Minibinder substitutions against an electron transfer flavoprotein subunit

The target is an electron transfer flavoprotein subunit alpha/FixB family protein from the Asgard group.

Target sequence: MKKILVFTQIREEKVEENTLSLLNKLQEVFKDVEITAALFGKQIKEDWIQELGKHGVKKVYAINALELEVYLSRPYVKTMLEIIKETQPMMVIASGMVYGEDLIPRLAVHHGVSCAQRVVDFTLDGEDILFHTPVRDDQAIMITKLKGEIKFATTRTGAFFINENPTGGSPEIASIDVSFEPKDMIVSHVEIKKAERTVNLKDAKVIVAAGRGVGGKDNFQIIRELAELLGGEIGATRACTDVHWIEETYEIGQTGQSVSPDLYIGAGISGAPQHMSGIKAKTIIAINTDEGAPIFNYADYGIVGDMHSILPILKKKLEG

Starting binder: MKEKLFKIAKDYIEEDFPDQEILKIKRSPLLIDDDGRPYYEFEFTLDNGDIHIMVMYPENFEN

In silico complex, binder last:
Amino acid sequence: MKKILVFTQIREEKVEENTLSLLNKLQEVFKDVEITAALFGKQIKEDWIQELGKHGVKKVYAINALELEVYLSRPYVKTMLEIIKETQPMMVIASGMVYGEDLIPRLAVHHGVSCAQRVVDFTLDGEDILFHTPVRDDQAIMITKLKGEIKFATTRTGAFFINENPTGGSPEIASIDVSFEPKDMIVSHVEIKKAERTVNLKDAKVIVAAGRGVGGKDNFQIIRELAELLGGEIGATRACTDVHWIEETYEIGQTGQSVSPDLYIGAGISGAPQHMSGIKAKTIIAINTDEGAPIFNYADYGIVGDMHSILPILKKKLEG
Amino acid sequence: MKEKLFKIAKDYIEEDFPDQEILKIKRSPLLIDDDGRPYYEFEFTLDNGDIHIMVMYPENFEN
Repeated sequence: MKKILVFTQIREEKVEENTLSLLNKLQEVFKDVEITAALFGKQIKEDWIQELGKHGVKKVYAINALELEVYLSRPYVKTMLEIIKETQPMMVIASGMVYGEDLIPRLAVHHGVSCAQRVVDFTLDGEDILFHTPVRDDQAIMITKLKGEIKFATTRTGAFFINENPTGGSPEIASIDVSFEPKDMIVSHVEIKKAERTVNLKDAKVIVAAGRGVGGKDNFQIIRELAELLGGEIGATRACTDVHWIEETYEIGQTGQSVSPDLYIGAGISGAPQHMSGIKAKTIIAINTDEGAPIFNYADYGIVGDMHSILPILKKKLEG
Repeated sequence: MKEKLFKIAKDYIEEDFPDQEILKIKRSPLLIDDDGRPYYEFEFTLDNGDIHIMVMYPENFEN
């Protein structure tokens, strides 16, 4: 019997609702499959296991370990790979919560294949699985057929409904042997430190800065994401802080902080002397729609174009 | 319209999968869904073997 492996997420001491709605959708689409769940933590509760069983899970790999208390990519990937090896599933899938959105693509990379992300529907064409993903702000649908033997996918939160009358029984409880090395935890600590960082521009080795060209407060998200990916800090021009798109503590320049990173990426920044006087970087990358912008006189590498088109592509390439 | 939507679809595939080459392209005629809405399908086969079909409704791209 073919197996589907679901990564389980716990929120507020309960099985997360999007995990349950995903289980319902899988049972609607896939017949003659066994749904197996991976459930990790320091102290796994029986109630969580039984809830999964009610919602159609036949077997739960319940792995109790201190190394799995909080989400850390290396120990979670290591454990999932052992479960995948034992179960040989046709698909490994999770709701696109923060952890599933990071974990599942990493597992796909370990198998040398792609991952279908932010899926809102599945259809079947014979034995082929067709993954449906909204794209271009939901203006279009991309239907993906993955090549690999094991399909890796994440689903969009809110895409599915929970079965309000689940009738599943008690699942089989399984375990696997996993040993963790200190290097598994070192990488995890760096990830935690990045998530808890305060603004410290003076010591930053990488700065991703935005100017007025970012276009609004909400548009700083891509700047934050790229900075986090590179292990750096965000920065901004006075033009951004004066209009309160970002806090004044992020301001670089004559009236802000002076910085000396190894890498400075300036997006939507004209390169006014007041801003540039605060920067002594080993490498400056400039992205601006205006080919005549003074920042290109400072840049080691320049890209003339729209930052909102270019930065997502750059981020995707770095993720890799 | 078809050519406009095809360019948008192709640009998206190239931007979203920059490390892959497009090996094969299939372009549908104008299709009608169950609700009577016209749409196109643009199918892209990538060099890693994955297939992506962009389902595009002209009504979502009209100004």

All structures and outcomes here come from computer prediction, not from experiment.

1. D11Q/H52K changes binder helix residue Asp11, which has no steady target contact, and strand residue His52, which touches target Met142 and hydrogen-bonds to target Thr144. The modelled interaction gets stronger, and this mutant becomes the parent. Lys52 keeps histidine's contacts, while Gln11 makes none consistently. Binder Glu15 and Asp16 gain salt bridges to target Arg136, and Ile53 meets target Ile143, though Ile8, Tyr12 and Asn48 lose contacts. The charge pairing may explain the gain, but neither substitution can be credited alone.

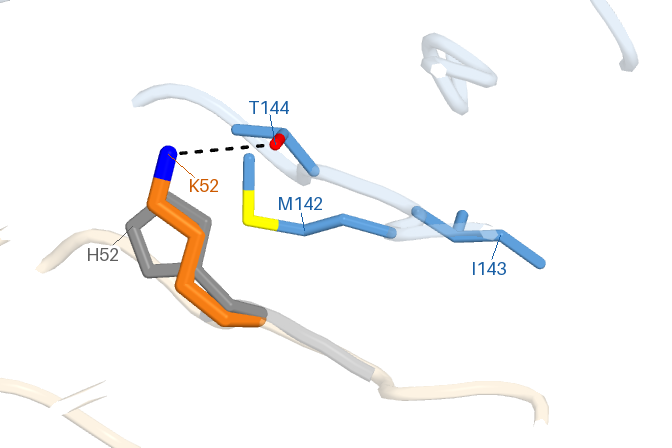
H52K beside target Met142, Ile143 and Thr144, with the old side chain gray, the new one orange and target residues blue. Only one of the repeated predictions is pictured each time, with dashes for its possible hydrogen bonds; the text goes by what most predictions agree on, which may be fewer bonds.

2. F17Y/M54L alters loop residue Phe17 and strand residue Met54, both resting against target Met142. The pair is predicted to be damaging. Both replacements still reach Met142, and binder Ile8 and Tyr12 regain their contacts, but the salt bridges to target Arg136 disappear. An added hydroxyl or a branched side chain may fit this nonpolar patch less well.

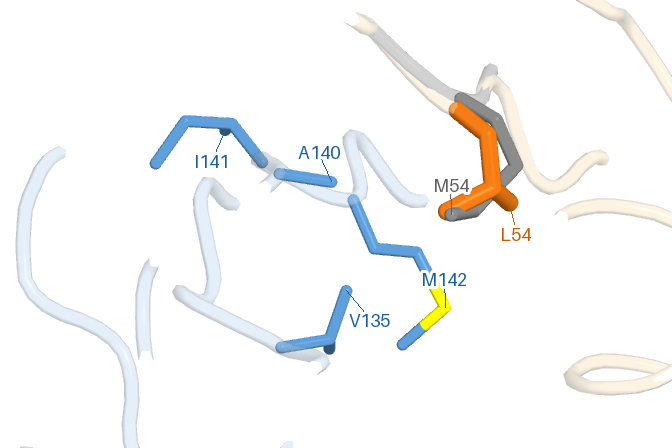
M54L with target Val135, Ala140, Ile141 and Met142.

3. I51H/N60L replaces Ile51, which lies against target Lys145 and pairs with its backbone, and loop residue Asn60, which hydrogen-bonds to the backbone of target Gln139. The modelled interaction gets much weaker, and no reliable binding arrangement emerges. Leucine cannot form a side-chain hydrogen bond, and histidine may suit the strand less than isoleucine, but either cause is conjecture.

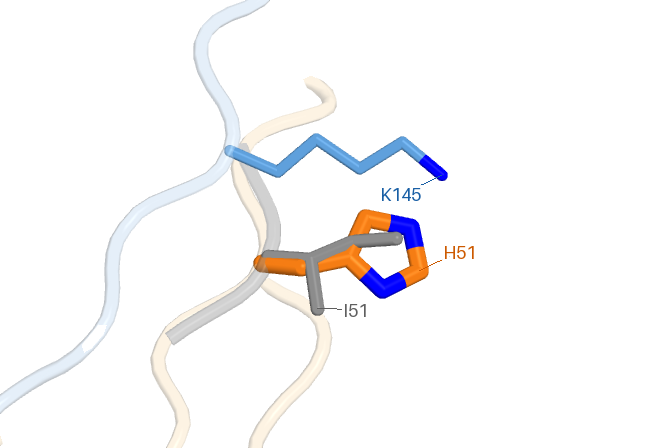
I51H next to target Lys145.

4. In E15V/N60S, the residues exchanged are helix residue Glu15, salt-bridged to target Arg136, and Asn60, bonded to target Gln139. The prediction is a large loss. Val15 has no lasting contact, and neighboring Asp16 loses its salt bridge too. Ser60 touches Gln139 and bonds to it through the binder's backbone instead. Removing an acid near the arginine plausibly contributes.

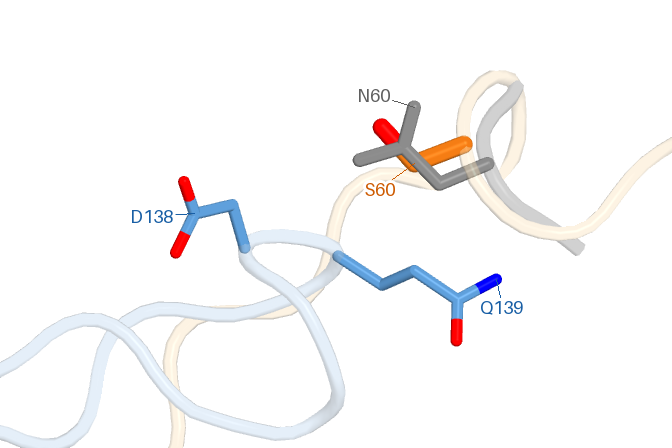
N60S with target Asp138 and Gln139.

5. Y12M/I53F changes helix residue Tyr12, which leans on target Arg136, and strand residue Ile53, which touches target Ile143 and pairs with its backbone. This mutant is predicted to be severely damaging, and the model cannot place it with confidence. A bulky ring in the paired strand may be responsible, although methionine could also be a poor partner for the arginine.

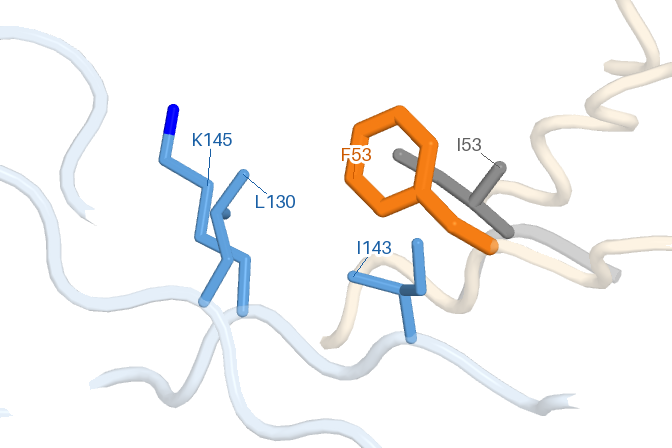
I53F among target Leu130, Ile143 and Lys145.

6. N48K/I53Y swaps loop residue Asn48, which only grazes target Ser114 and Lys147, along with Ile53, the partner of target Ile143. Here the modelled interaction weakens. Tyr53 preserves the backbone pairing and side-chain contact, and Lys48 brushes only Lys147, so the contacts offer little explanation. Repulsion between the lysines or an awkward aromatic fit is possible.

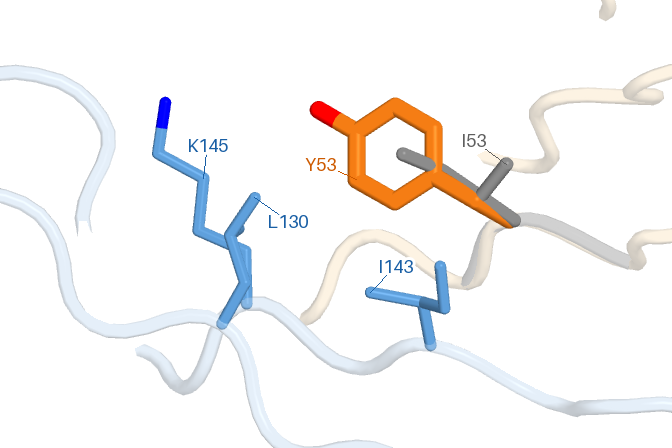
I53Y with target Leu130, Ile143 and Lys145.

7. Y12Q/I51V replaces Tyr12, against target Arg136, and Ile51, paired with target Lys145. The combination is predicted to be tolerated, with no real change, and the parent stays. Val51 retains isoleucine's contacts, as suits another beta-branched residue. Gln12 touches target Val135 and hydrogen-bonds to Arg136. This, with renewed contacts from binder Ile8 and Met54, may offset the loss of the salt bridges and of Ile53's side-chain contact.

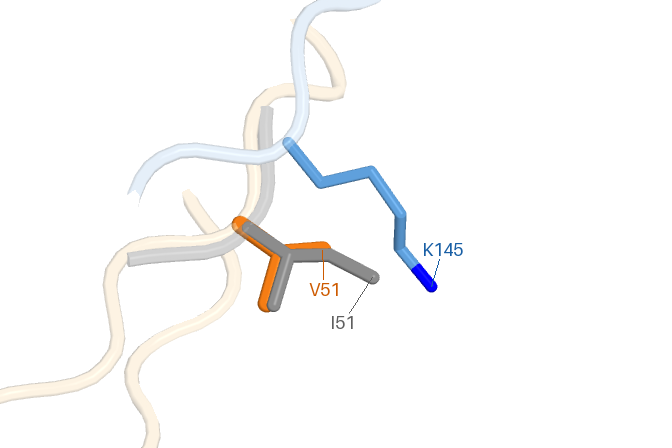
I51V beside target Lys145.

8. D50N/M54L involves two strand residues. Asp50 touches target Leu146 and hydrogen-bonds to target Ser114 and the Lys147 backbone, while Met54 meets target Met142. The modelled interaction becomes far weaker. Both replacements keep those contacts, but binder Ile53 and Val55 lose packing against target Ile143 and Ile141, respectively. Aspartate's charge may matter near the target's lysines, though M54L also appeared in the weaker mutant 2.

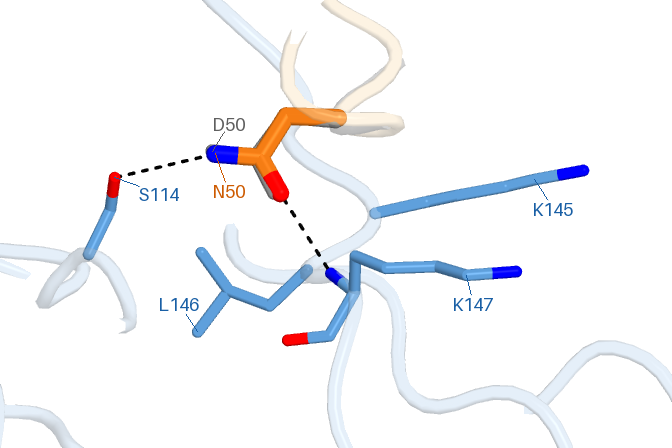
D50N with target Ser114, Lys145, Leu146 and Lys147.

9. G49N/F61L alters Gly49, at the start of the pairing strand and scarcely touching target Lys147, and loop residue Phe61, which rests on target Gln139. Predicted binding falls sharply. Asn49 now lies against Lys147, but Leu61 finds no steady partner. The loss could reflect the missing ring or a backbone shape that needs glycine.

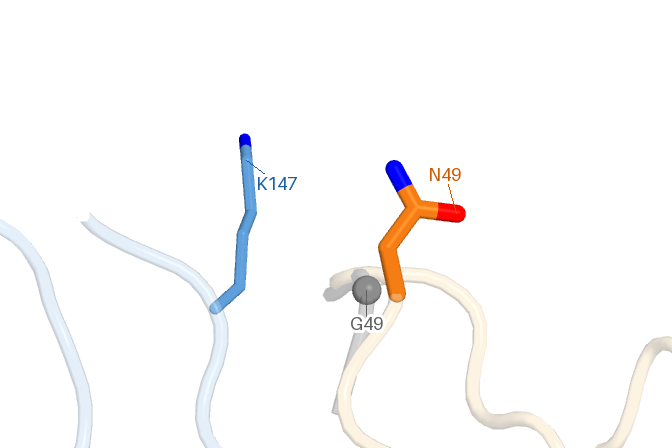
G49N next to target Lys147.

10. E15A/M54K exchanges Glu15, the salt-bridge partner of target Arg136, and Met54, which contacts target Met142. These substitutions are predicted to be very damaging, leaving no dependable model of the complex. Alanine cannot pair with the arginine, and lysine would bring a charge to a nonpolar patch, so both are plausible causes.

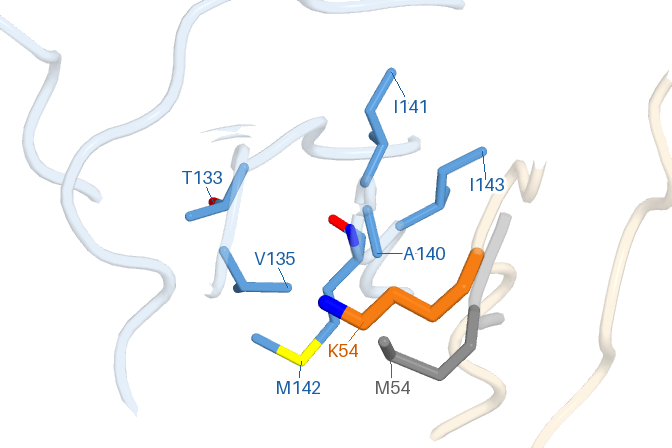
M54K laid onto the parent's pose, with target Thr133, Val135, Ala140, Ile141, Met142 and Ile143.

11. Y12W/Y39H changes Tyr12, against target Arg136, and Tyr39, a residue on another strand with no steady target contact. The pair is predicted to be advantageous and is carried forward as the new parent. Trp12 spans target Val135 and Arg136 while the salt bridges persist, although binder Ile53 loses its side-chain contact. The broader ring probably covers this patch better, but an indirect effect of His39, which makes no steady contact, cannot be excluded.

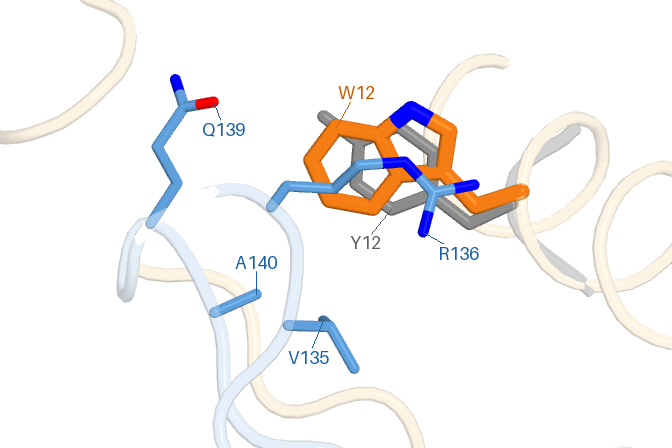
Y12W with target Val135, Arg136, Gln139 and Ala140.

12. K52L/N60F replaces Lys52, which touches target Met142 and hydrogen-bonds to target Thr144, and Asn60, bonded to the target Gln139 backbone. The modelled interaction gets weaker. Leu52 and Phe60 touch the same partners but lose the hydrogen bonds, while binder Asn48 regains one to target Ser114. Nonpolar contact alone seems insufficient at one or both positions.

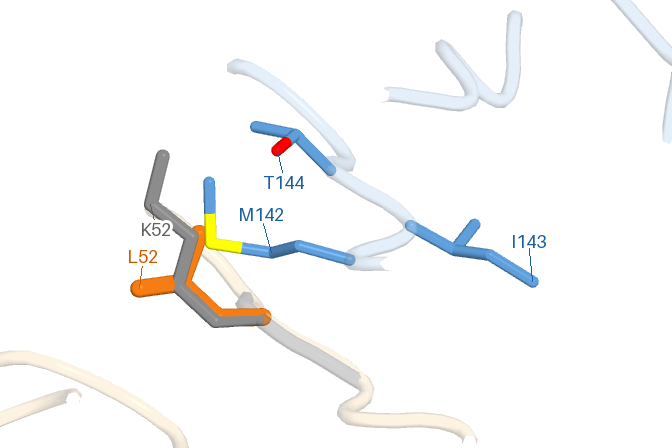
K52L beside target Met142, Ile143 and Thr144.

13. D50E/Y57W enlarges Asp50, which contacts target Ser114, Leu146 and Lys147, and loop residue Tyr57, which skims target Gln139 and Ile141. The result is a weaker predicted interaction. Trp57 settles against target Ala140 and Ile141, but Glu50 loses the hydrogen bond to the Lys147 backbone. Glutamate keeps the charge but may be too long for this site.

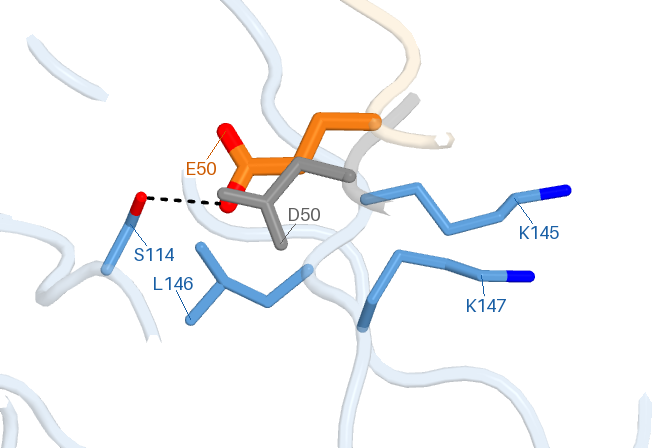
D50E with target Ser114, Lys145, Leu146 and Lys147.

14. G49A/F61W changes Gly49 and Phe61, which in this parent only brush target Lys147 and Gln139, respectively. The modelled interaction weakens greatly, and the binder shifts. Ala49 meets target Leu146, and Trp61 reaches target Arg136, Gln139 and Ala140. Binder Glu15 and Asp16 let go of Arg136, with Asp16 turning to target Arg118, and Phe17 leaves target Met142 for Ser114. The added bulk appears to buy new contacts at the expense of better ones.

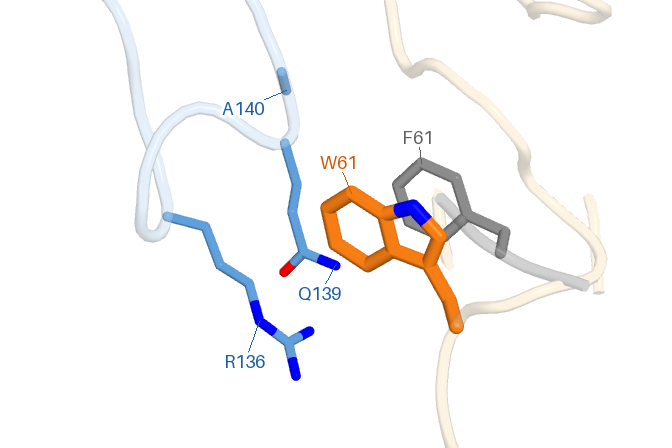
F61W with target Arg136, Gln139 and Ala140.

15. F17Y/V55Y substitutes Phe17, against target Met142, and strand residue Val55, which pairs with the target Ile141 backbone and touches Ile141 and Ile143. This mutant is predicted to be highly damaging. Both tyrosines retain the original contacts, which leaves the loss unexplained. Large rings bearing hydroxyls may simply suit these nonpolar sites poorly.

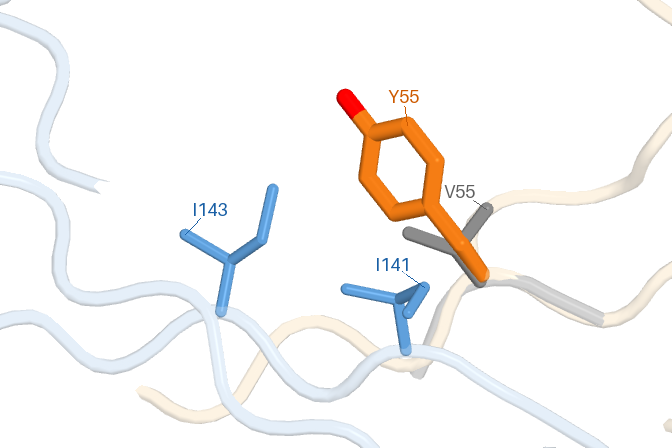
V55Y with target Ile141 and Ile143, the old binder laid onto the new pose.

The best design overall is mutant 11, which carries D11Q/Y12W/Y39H/H52K and is predicted to bind far more strongly than the starting binder.

Final binder: MKEKLFKIAKQWIEEDFPDQEILKIKRSPLLIDDDGRPHYEFEFTLDNGDIKIMVMYPENFEN

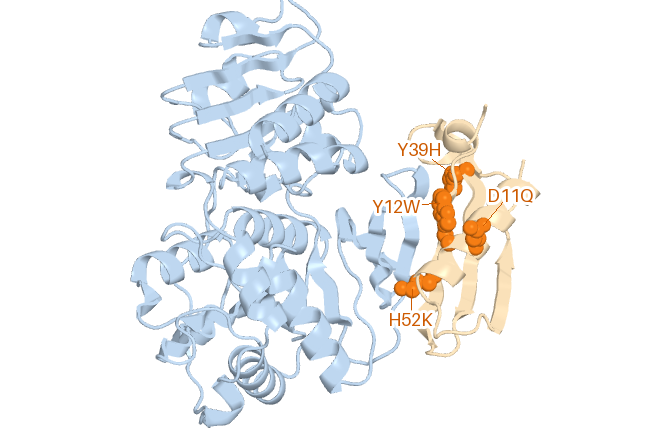
The final complex, with the target pale blue, the binder pale orange and side chains that differ from the start as orange spheres.

The predictions favor a binder strand whose residues 51, 53 and 55 pair with the backbones of target Lys145, Ile143 and Ile141. Beta-branched side chains suit these positions: isoleucine or valine at 51, isoleucine at 53 and valine at 55. Binder Phe17 and Met54 cover target Met142, and Lys52 adds a hydrogen bond to target Thr144. A short acid, Asp50, holds one end at target Ser114 and Lys147, and polar Asn60 holds the other at target Gln139. On the binder's helix, the favored combination is a broad ring at 12 over target Val135 and Arg136, with acids at 15 and 16 facing that arginine.

The same predictions argue against rings at 51, 53 or 55, tyrosine at 17, nonpolar residues at 15, 52 or 60, and replacing Gly49, Asp50, Met54, Asn60 or Phe61. Because substitutions came in pairs, these preferences are inferences, and no position's effect is isolated.